How can an antibody grip a surface where acidic and basic side chains crowd among exposed loops? Each charge it brings may find a partner or an unwelcome neighbor, and each buried polar group must replace its bonds to water. Our target is a low molecular weight phosphatase family protein from Actinomycetes. All structures and outcomes here come from computational prediction, and real binding may differ.

Target: MARSRLPSRSRARAASGPRCRAGTRSCSAPRKHPSPTTEGCPTDPTRAFRGAPALRSSVTTDRPTVLFVCVSNGGKSQMAEALLRAHVGDAAAIHSAGTAPKGKINAESAASVARAGASMEAATSKAINRDLLRTADRVIVLGRDAQVEPVEGMKATIERWDTDEPSVRGIEGDERMDLIRDDIRNRVEALADELGLGRRP

Starting antibody Fv: VH: EVQLVESGGGLVQPGGSLRLSCAASGFTFKGYAIHWVRQAPGKGLEWLGEIYPFDQDTDYADSVKGRFTISADTSKNTAYLQMNSLRAEDTAVYYCARPSDDSDSSPLDYWGQGTLVTVSS VL: DIQMTQSPSSLSASVGDRVTITCRASQDIVNSLAWYQQKPGKAPKLLIYSAYILQSGVPSRFSGSGSGTDFTLTISSLQPEDFATYYCQQSYGGTSTFGQGTKVEIK

Predicted starting complex, target first:
Amino acid sequence: MARSRLPSRSRARAASGPRCRAGTRSCSAPRKHPSPTTEGCPTDPTRAFRGAPALRSSVTTDRPTVLFVCVSNGGKSQMAEALLRAHVGDAAAIHSAGTAPKGKINAESAASVARAGASMEAATSKAINRDLLRTADRVIVLGRDAQVEPVEGMKATIERWDTDEPSVRGIEGDERMDLIRDDIRNRVEALADELGLGRRP
Amino acid sequence: EVQLVESGGGLVQPGGSLRLSCAASGFTFKGYAIHWVRQAPGKGLEWLGEIYPFDQDTDYADSVKGRFTISADTSKNTAYLQMNSLRAEDTAVYYCARPSDDSDSSPLDYWGQGTLVTVSS
Amino acid sequence: DIQMTQSPSSLSASVGDRVTITCRASQDIVNSLAWYQQKPGKAPKLLIYSAYILQSGVPSRFSGSGSGTDFTLTISSLQPEDFATYYCQQSYGGTSTFGQGTKVEIK
Repeated sequence: MARSRLPSRSRARAASGPRCRAGTRSCSAPRKHPSPTTEGCPTDPTRAFRGAPALRSSVTTDRPTVLFVCVSNGGKSQMAEALLRAHVGDAAAIHSAGTAPKGKINAESAASVARAGASMEAATSKAINRDLLRTADRVIVLGRDAQVEPVEGMKATIERWDTDEPSVRGIEGDERMDLIRDDIRNRVEALADELGLGRRP
Repeated sequence: EVQLVESGGGLVQPGGSLRLSCAASGFTFKGYAIHWVRQAPGKGLEWLGEIYPFDQDTDYADSVKGRFTISADTSKNTAYLQMNSLRAEDTAVYYCARPSDDSDSSPLDYWGQGTLVTVSS
Repeated sequence: DIQMTQSPSSLSASVGDRVTITCRASQDIVNSLAWYQQKPGKAPKLLIYSAYILQSGVPSRFSGSGSGTDFTLTISSLQPEDFATYYCQQSYGGTSTFGQGTKVEIK
């Protein structure tokens, strides 16, 4: 059960978009307060109790690594990364990449995930890192066109999500991308359940 | 069904300008990149550039950067190729094309029939 | 821009022949390569994408292979309707490039 671990990363850099700026995330240096010897709590049972990660013993020993892939890494795979991160926080190490990265973020996708409370302010569109591909616990390709070449020693089987295409039904406007987003959200939430992850940052 | 129809071709003198149109129907226009590709008589295909109509984001081939401008009007489901400072070597059939995947990069699955531009005095 | 070098520029072949056409990219494009067929007076038709995936409706005698910089289109047994010009196209990153084309003619 329950093991998972992957650092998350980047944010959308539409640079020009109205800003959906990221202030919420609090990542920062392990606030490890540097040498807490003077942390102000003497015998700190409460501090140790509060700061002690009871979770370390049952969950984080093997924080799962999830890699989402599409062609450009500007849309669907970034949406999946953002939506899973909003759902499980740091309980998983979540990444995305493209088979032919465009170096740009899809502004329509970014707007759609923002309407759902997630953020694509993560990093730029990027190529698949081969070491990450080999070590990831789950590798998921979104859409029909991207093809990921397995690498030697790869842990995961490459999975494919044949995500919704509302445009073939004539659906337009924000509804179109929101339906794609919602399909991806349902799938990432189901993935979180399969990995034993709860909804918590 | 997906349709792309180019128009606006014709005869123009060297140094002149011409605007081509690509009228789109049968799909959500703003969600797909529209590409321009040309083919000089008896020659191969040359990619000119693309636009993503949602945010008007464009990319151009080095050969036409600075002379050609791609734009789109989402209220008319139409992409445009503005060509300036035309030269004889710009004589070609001009195609617009669309990838198969929604909002992602992919190969060009849908093509118009092309419009001929002749640059001659 | 990434350069695509396609060879040969033309070839002559008979019905039933195995035909091989190659493309070389000036840099690693992974598998972001498509092949197109074009007949005179018509728009190009997509045959292969992602270097080796056959487009729906394309006969199985067509196949693609390669990754990185070297790619091959193969027609295992040439048919009369296959006499055409073939183009490769890379779509890695923000710009795209076609090869110069290969004309396949009847011998």

Numbering runs sequentially along each chain. Antibody residues are marked heavy-chain or light-chain; all others are the target's. Each mutant is built from, and compared with, the best design so far.

Q: Do heavy-chain Thr28 to His and light-chain Ile53 to Thr improve complementarity?

A: No, predicted binding worsens. In CDR-H1, histidine gains hydrogen bonds to Glu108, Gly173 and Arg176 but loses threonine's bond to the Ile171 backbone. In CDR-L2, packing against Gln147 fades. Either could be responsible, and neither stays.

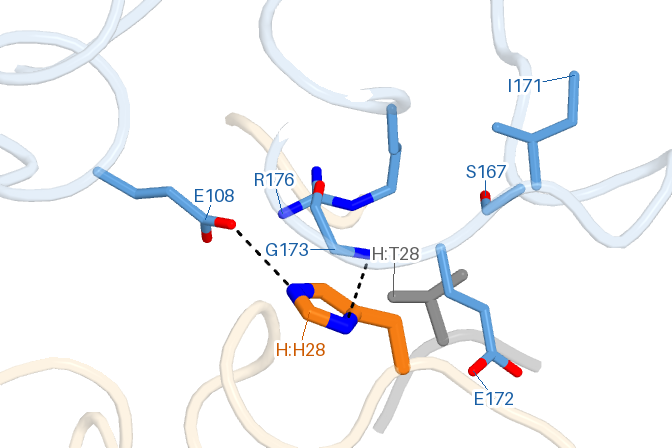
Heavy-chain Thr28 to His near Ile171 and Arg176, with the old side chain gray, the new orange and target residues blue. Here and below, any dashes link polar atoms that lie close in one sampled model; some don't hold up in repeat predictions, and the text doesn't count them.

Q: Is heavy-chain Asp104 to Lys worth synthesizing, judging by predicted affinity?

A: No, it is predicted to bind far worse. This CDR-H3 aspartate hydrogen-bonds to the Val71–Ser72 loop, while the lysine mutant cannot be placed reliably. Backbone NH groups often welcome an anion, so this loop may reject positive charge.

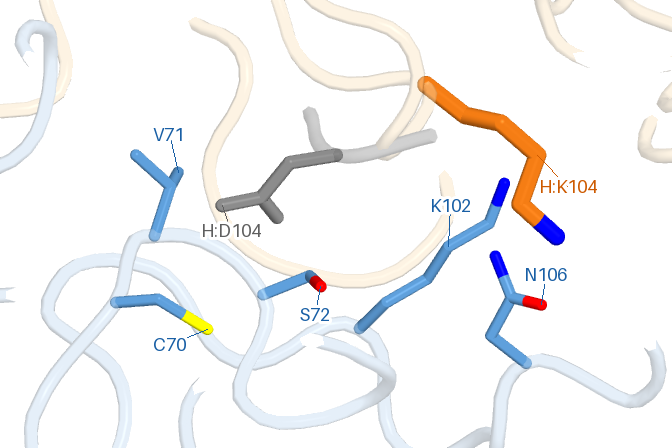
Heavy-chain Asp104 to Lys, laid onto the earlier pose near Val71 and Ser72.

Q: With heavy-chain Ser103 to Asp and light-chain Ser32 to Thr, does the antibody become less sticky?

A: No, it is predicted to be stickier. Where serine hardly made contact, the CDR-H3 aspartate hydrogen-bonds to Val71 and Ser72, and the CDR-L1 threonine rests against Ala100. Heavy-chain Asp102 also takes over the Lys76 salt bridge from heavy-chain Asp101. Both substitutions carry forward, sharing the credit.

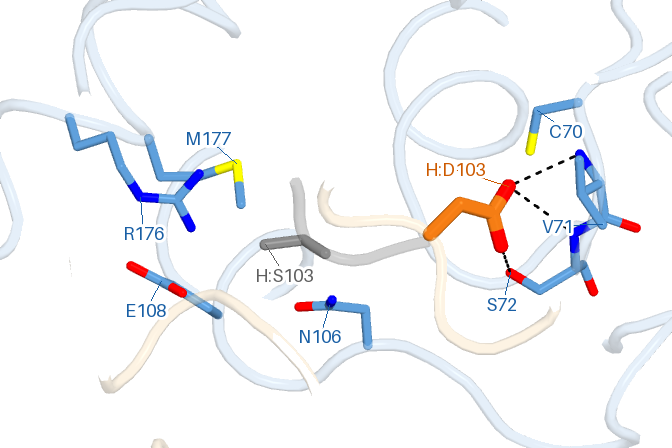
Heavy-chain Ser103 to Asp beside Val71 and Ser72.

Q: Do heavy-chain Thr28 to Asn and Asp103 to Met improve the fit?

A: No, modelled binding falls sharply. Asparagine contacts Glu172 but gives up Ile171 and Arg176. Methionine packs against helical Met177 and Ile180, abandoning the Val71–Ser72 hydrogen bonds. Greasy contact seems a poor trade for those polar anchors, though either substitution may dominate.

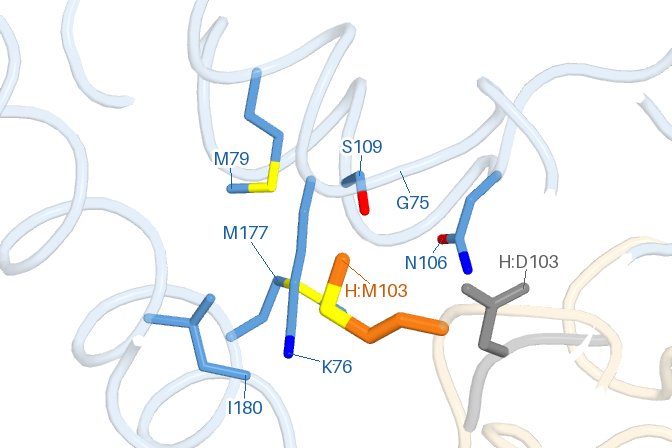
Heavy-chain Asp103 to Met near Met177 and Ile180, with the old binder laid onto the new pose.

Q: Are heavy-chain Tyr32 to Lys and Asp59 to Ser worth making?

A: No, much weaker binding is expected. CDR-H1 loses the tyrosine's hydrogen bond and packing with Ser167, and lysine only grazes Glu172. In CDR-H2, a salt bridge to Lys104 becomes a hydrogen bond. Both losses plausibly matter.

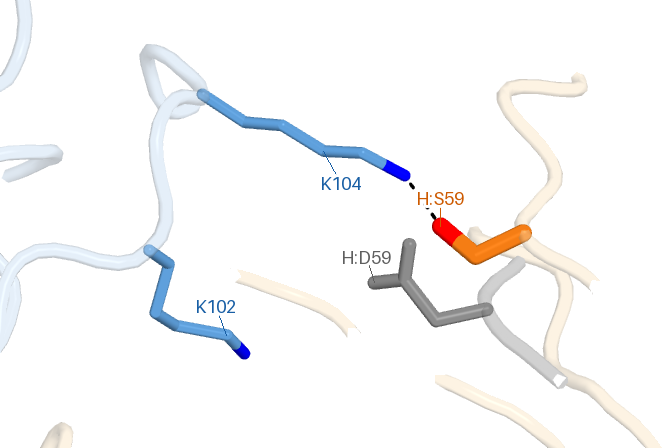
Heavy-chain Asp59 to Ser near Lys102 and Lys104.

Q: Does heavy-chain Tyr52 to Phe loosen the grip?

A: No, the predicted grip tightens, and we keep it. Removing this CDR-H2 hydroxyl sacrifices hydrogen bonds to Asn106 and Glu108, while the ring still lies against Asn106. Perhaps those bonds never repaid the cost of shedding water, or the shifted pose helps: light-chain Thr32 now bonds to the Thr99 backbone.

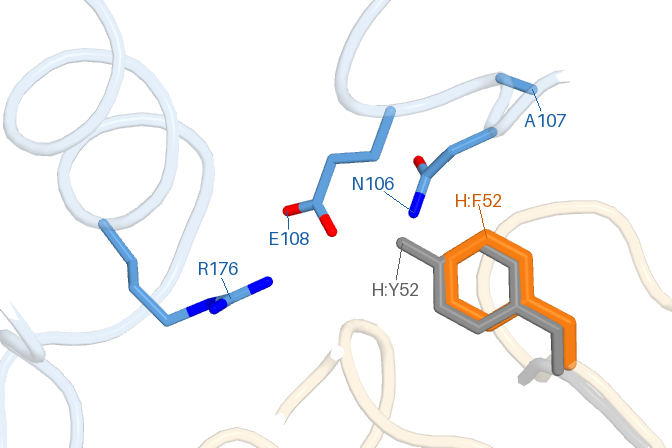
Heavy-chain Tyr52 to Phe beside Asn106 and Glu108.

Q: Do light-chain Asn31 to Asp and Gly94 to Met make a better match?

A: No, computed binding is far worse. In CDR-L1, aspartate lacks asparagine's amide donor, and the bond to the Gln147 backbone disappears. The CDR-L3 methionine reaches Lys104, but the antibody shifts, losing heavy-chain salt bridges to Lys76 and Lys102.

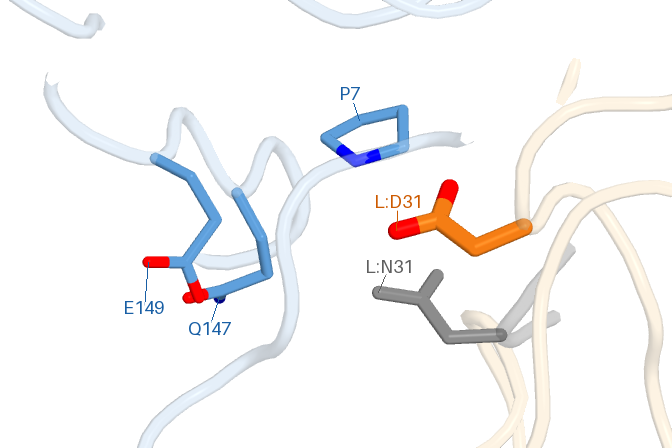
Light-chain Asn31 to Asp near Gln147 and Glu149.

Q: Would heavy-chain Phe52 to Tyr and Asp103 to Ser be worth synthesizing?

A: No, this mutant is expected to bind much more weakly. Tyrosine recovers its bonds to Asn106 and Glu108, but serine lets go of Val71 and Ser72, and the antibody docks differently. Light-chain Thr32 is still present, so it apparently cannot deliver the earlier gain alone.

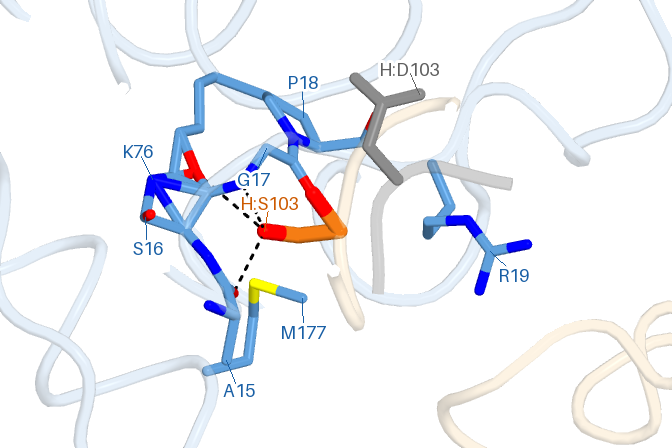
Heavy-chain Asp103 to Ser, with the old binder laid onto the new pose and Arg19, Lys76 and Met177 drawn.

Q: Does heavy-chain Ser105 to Ala make the antibody less sticky?

A: No, it is predicted to be about equally sticky. Alanine keeps this CDR-H3 position against Val71 and Ser72 and adds Lys102, suggesting the hydroxyl is dispensable. Without a clear gain, serine stays.

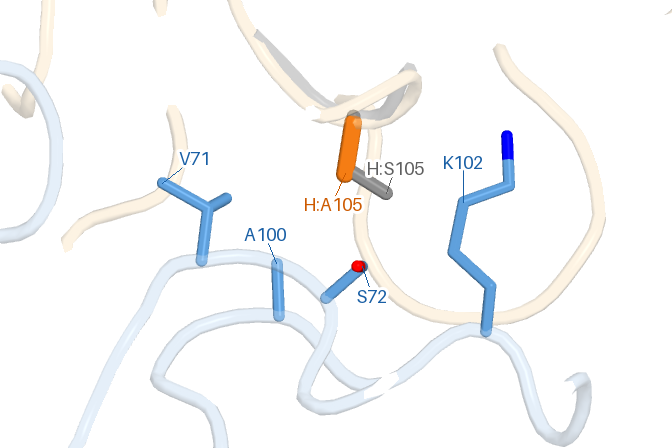
Heavy-chain Ser105 to Ala among Val71, Ser72 and Lys102.

Q: Do heavy-chain Lys30 to Thr and Ser105 to Trp improve complementarity?

A: No, predicted binding drops steeply. The short CDR-H1 threonine forfeits the salt bridge to Asp174. Tryptophan loses contact with Val71 and Ser72, perhaps being too bulky for a spot that suits serine and alanine.

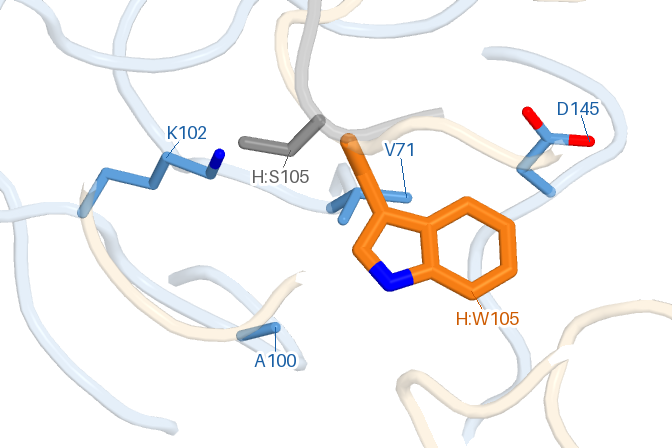
Heavy-chain Ser105 to Trp near Val71 and Lys102, with the old binder laid onto the new pose.

Q: Is heavy-chain Thr28 to His worth making on its own?

A: No, it is predicted to bind worse. Histidine bonds to Glu108, but threonine's hydrogen bonds to Ser167 and Ile171 vanish, as does the bridge from heavy-chain Lys30 to Asp174. The compact hydroxyl side chain seems to seat this loop better.

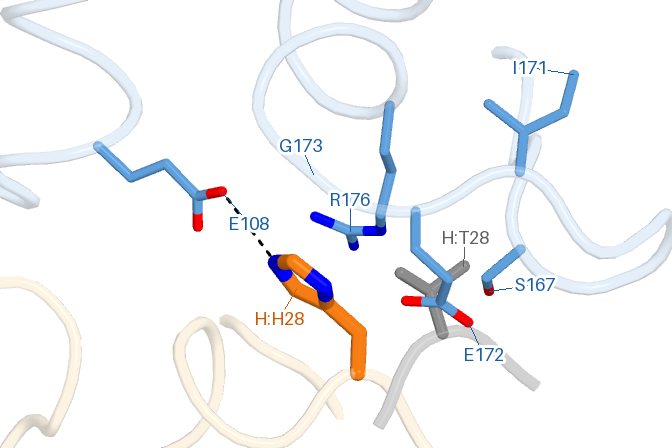
Heavy-chain Thr28 to His near Glu108, Ser167 and Ile171.

Q: Do heavy-chain Lys30 to Arg and Ser105 to Ala reduce stickiness?

A: No, predicted stickiness rises, and both are kept. Arginine's broad guanidinium bridges Glu108 as well as Asp174 and hydrogen-bonds to the Gly173 backbone. Alanine again adds contact with Lys102, but it made little difference alone, so arginine probably supplies the gain.

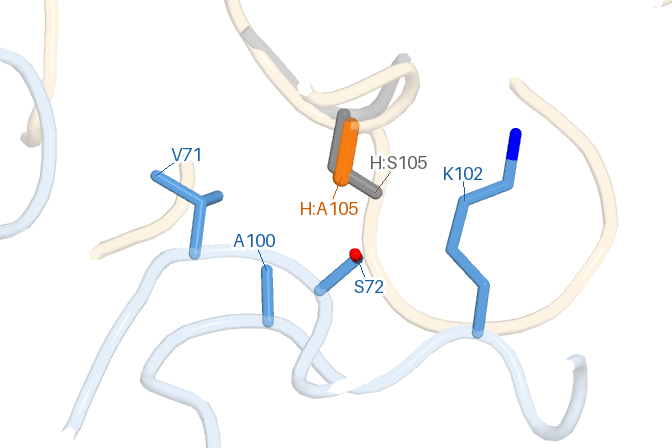
Heavy-chain Ser105 to Ala beside Val71, Ser72 and Lys102.

Q: Do heavy-chain Tyr32 to Asn and light-chain Ile53 to Leu improve the interface?

A: No, modelled binding is much poorer, with a different pose. Asparagine finds no lasting partner where tyrosine reached Glu165 and Ser167. Leucine preserves packing on Gln147, making the missing tyrosine the likelier cause.

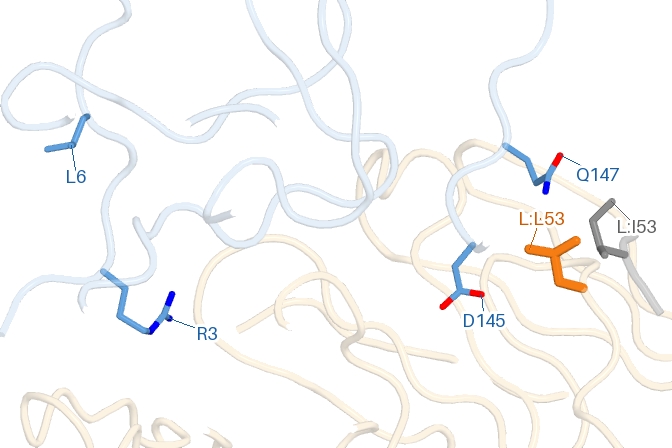
Light-chain Ile53 to Leu near Asp145 and Gln147.

Q: Do heavy-chain Gly31 to Leu and light-chain Tyr52 to Phe merit synthesis?

A: No, far weaker binding is expected, and no dependable pose emerges. The CDR-H1 glycine only brushes Glu108 and Arg176, as the CDR-L2 tyrosine does Gln147 and Glu149. These faint contacts do not explain the result.

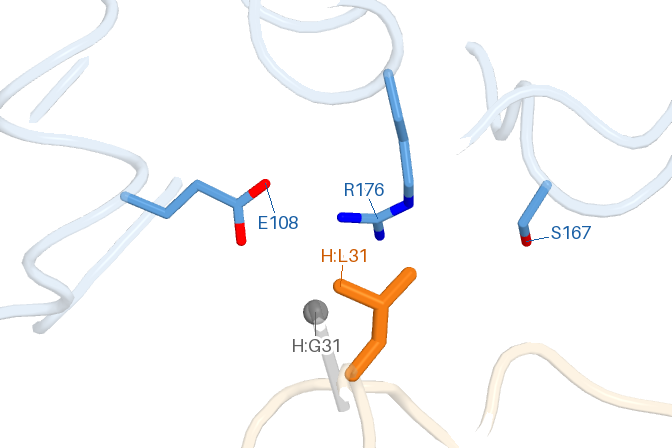
Heavy-chain Gly31 to Leu near Glu108, Ser167 and Arg176.

Q: With heavy-chain Glu50 to Asp and Pro107 to Arg, is the antibody less sticky?

A: Yes, far less, by prediction. The shorter CDR-H2 acid loses its salt bridge to Lys102. Arginine pairs with Asp145, which proline scarcely touched, but the antibody sits differently. Lost reach or lost CDR-H3 rigidity could be responsible.

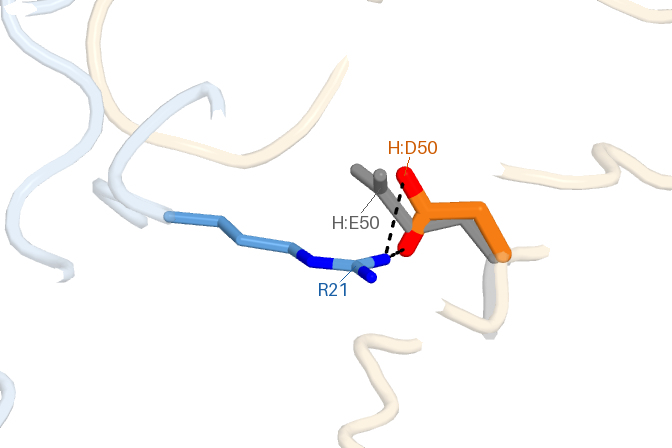
Heavy-chain Glu50 to Asp, with the old binder laid onto the new pose and Arg21 drawn.

The best design overall carries heavy-chain Arg30, Phe52, Asp103 and Ala105 with light-chain Thr32. Its interface is confidently modelled, and it is predicted to bind far better than the starting antibody.

Final design: VH: EVQLVESGGGLVQPGGSLRLSCAASGFTFRGYAIHWVRQAPGKGLEWLGEIFPFDQDTDYADSVKGRFTISADTSKNTAYLQMNSLRAEDTAVYYCARPSDDDDASPLDYWGQGTLVTVSS VL: DIQMTQSPSSLSASVGDRVTITCRASQDIVNTLAWYQQKPGKAPKLLIYSAYILQSGVPSRFSGSGSGTDFTLTISSLQPEDFATYYCQQSYGGTSTFGQGTKVEIK

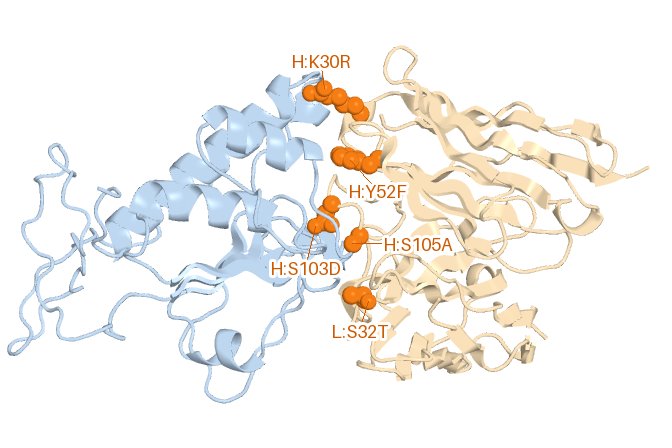
The whole final complex, target pale blue and binder pale orange, with side chains that differ from the start as orange spheres.

So what does this target want? The predictions favor an acidic CDR-H3, with heavy-chain Asp103 at the Val71–Ser72 loop, heavy-chain Asp102 pairing with Lys76 and Arg176, and a small residue at heavy-chain 105. They favor heavy-chain Arg30 spanning Glu108 and Asp174, heavy-chain Thr28 and Tyr32 around Ser167, and an unhydroxylated ring at heavy-chain 52. Heavy-chain Glu50, Asp57 and Asp59 meet Lys102 and Lys104, while light-chain Asn31 and Ile53 hold Gln147 and light-chain Thr32 covers Ala100.

They disfavor lysine at heavy-chain 104 and histidine at heavy-chain 28. Less certainly, since these changes come in pairs, they warn against bulk at heavy-chain 105 and shortening side chains that reach charged partners. A new contact counts for little if the established anchors slip.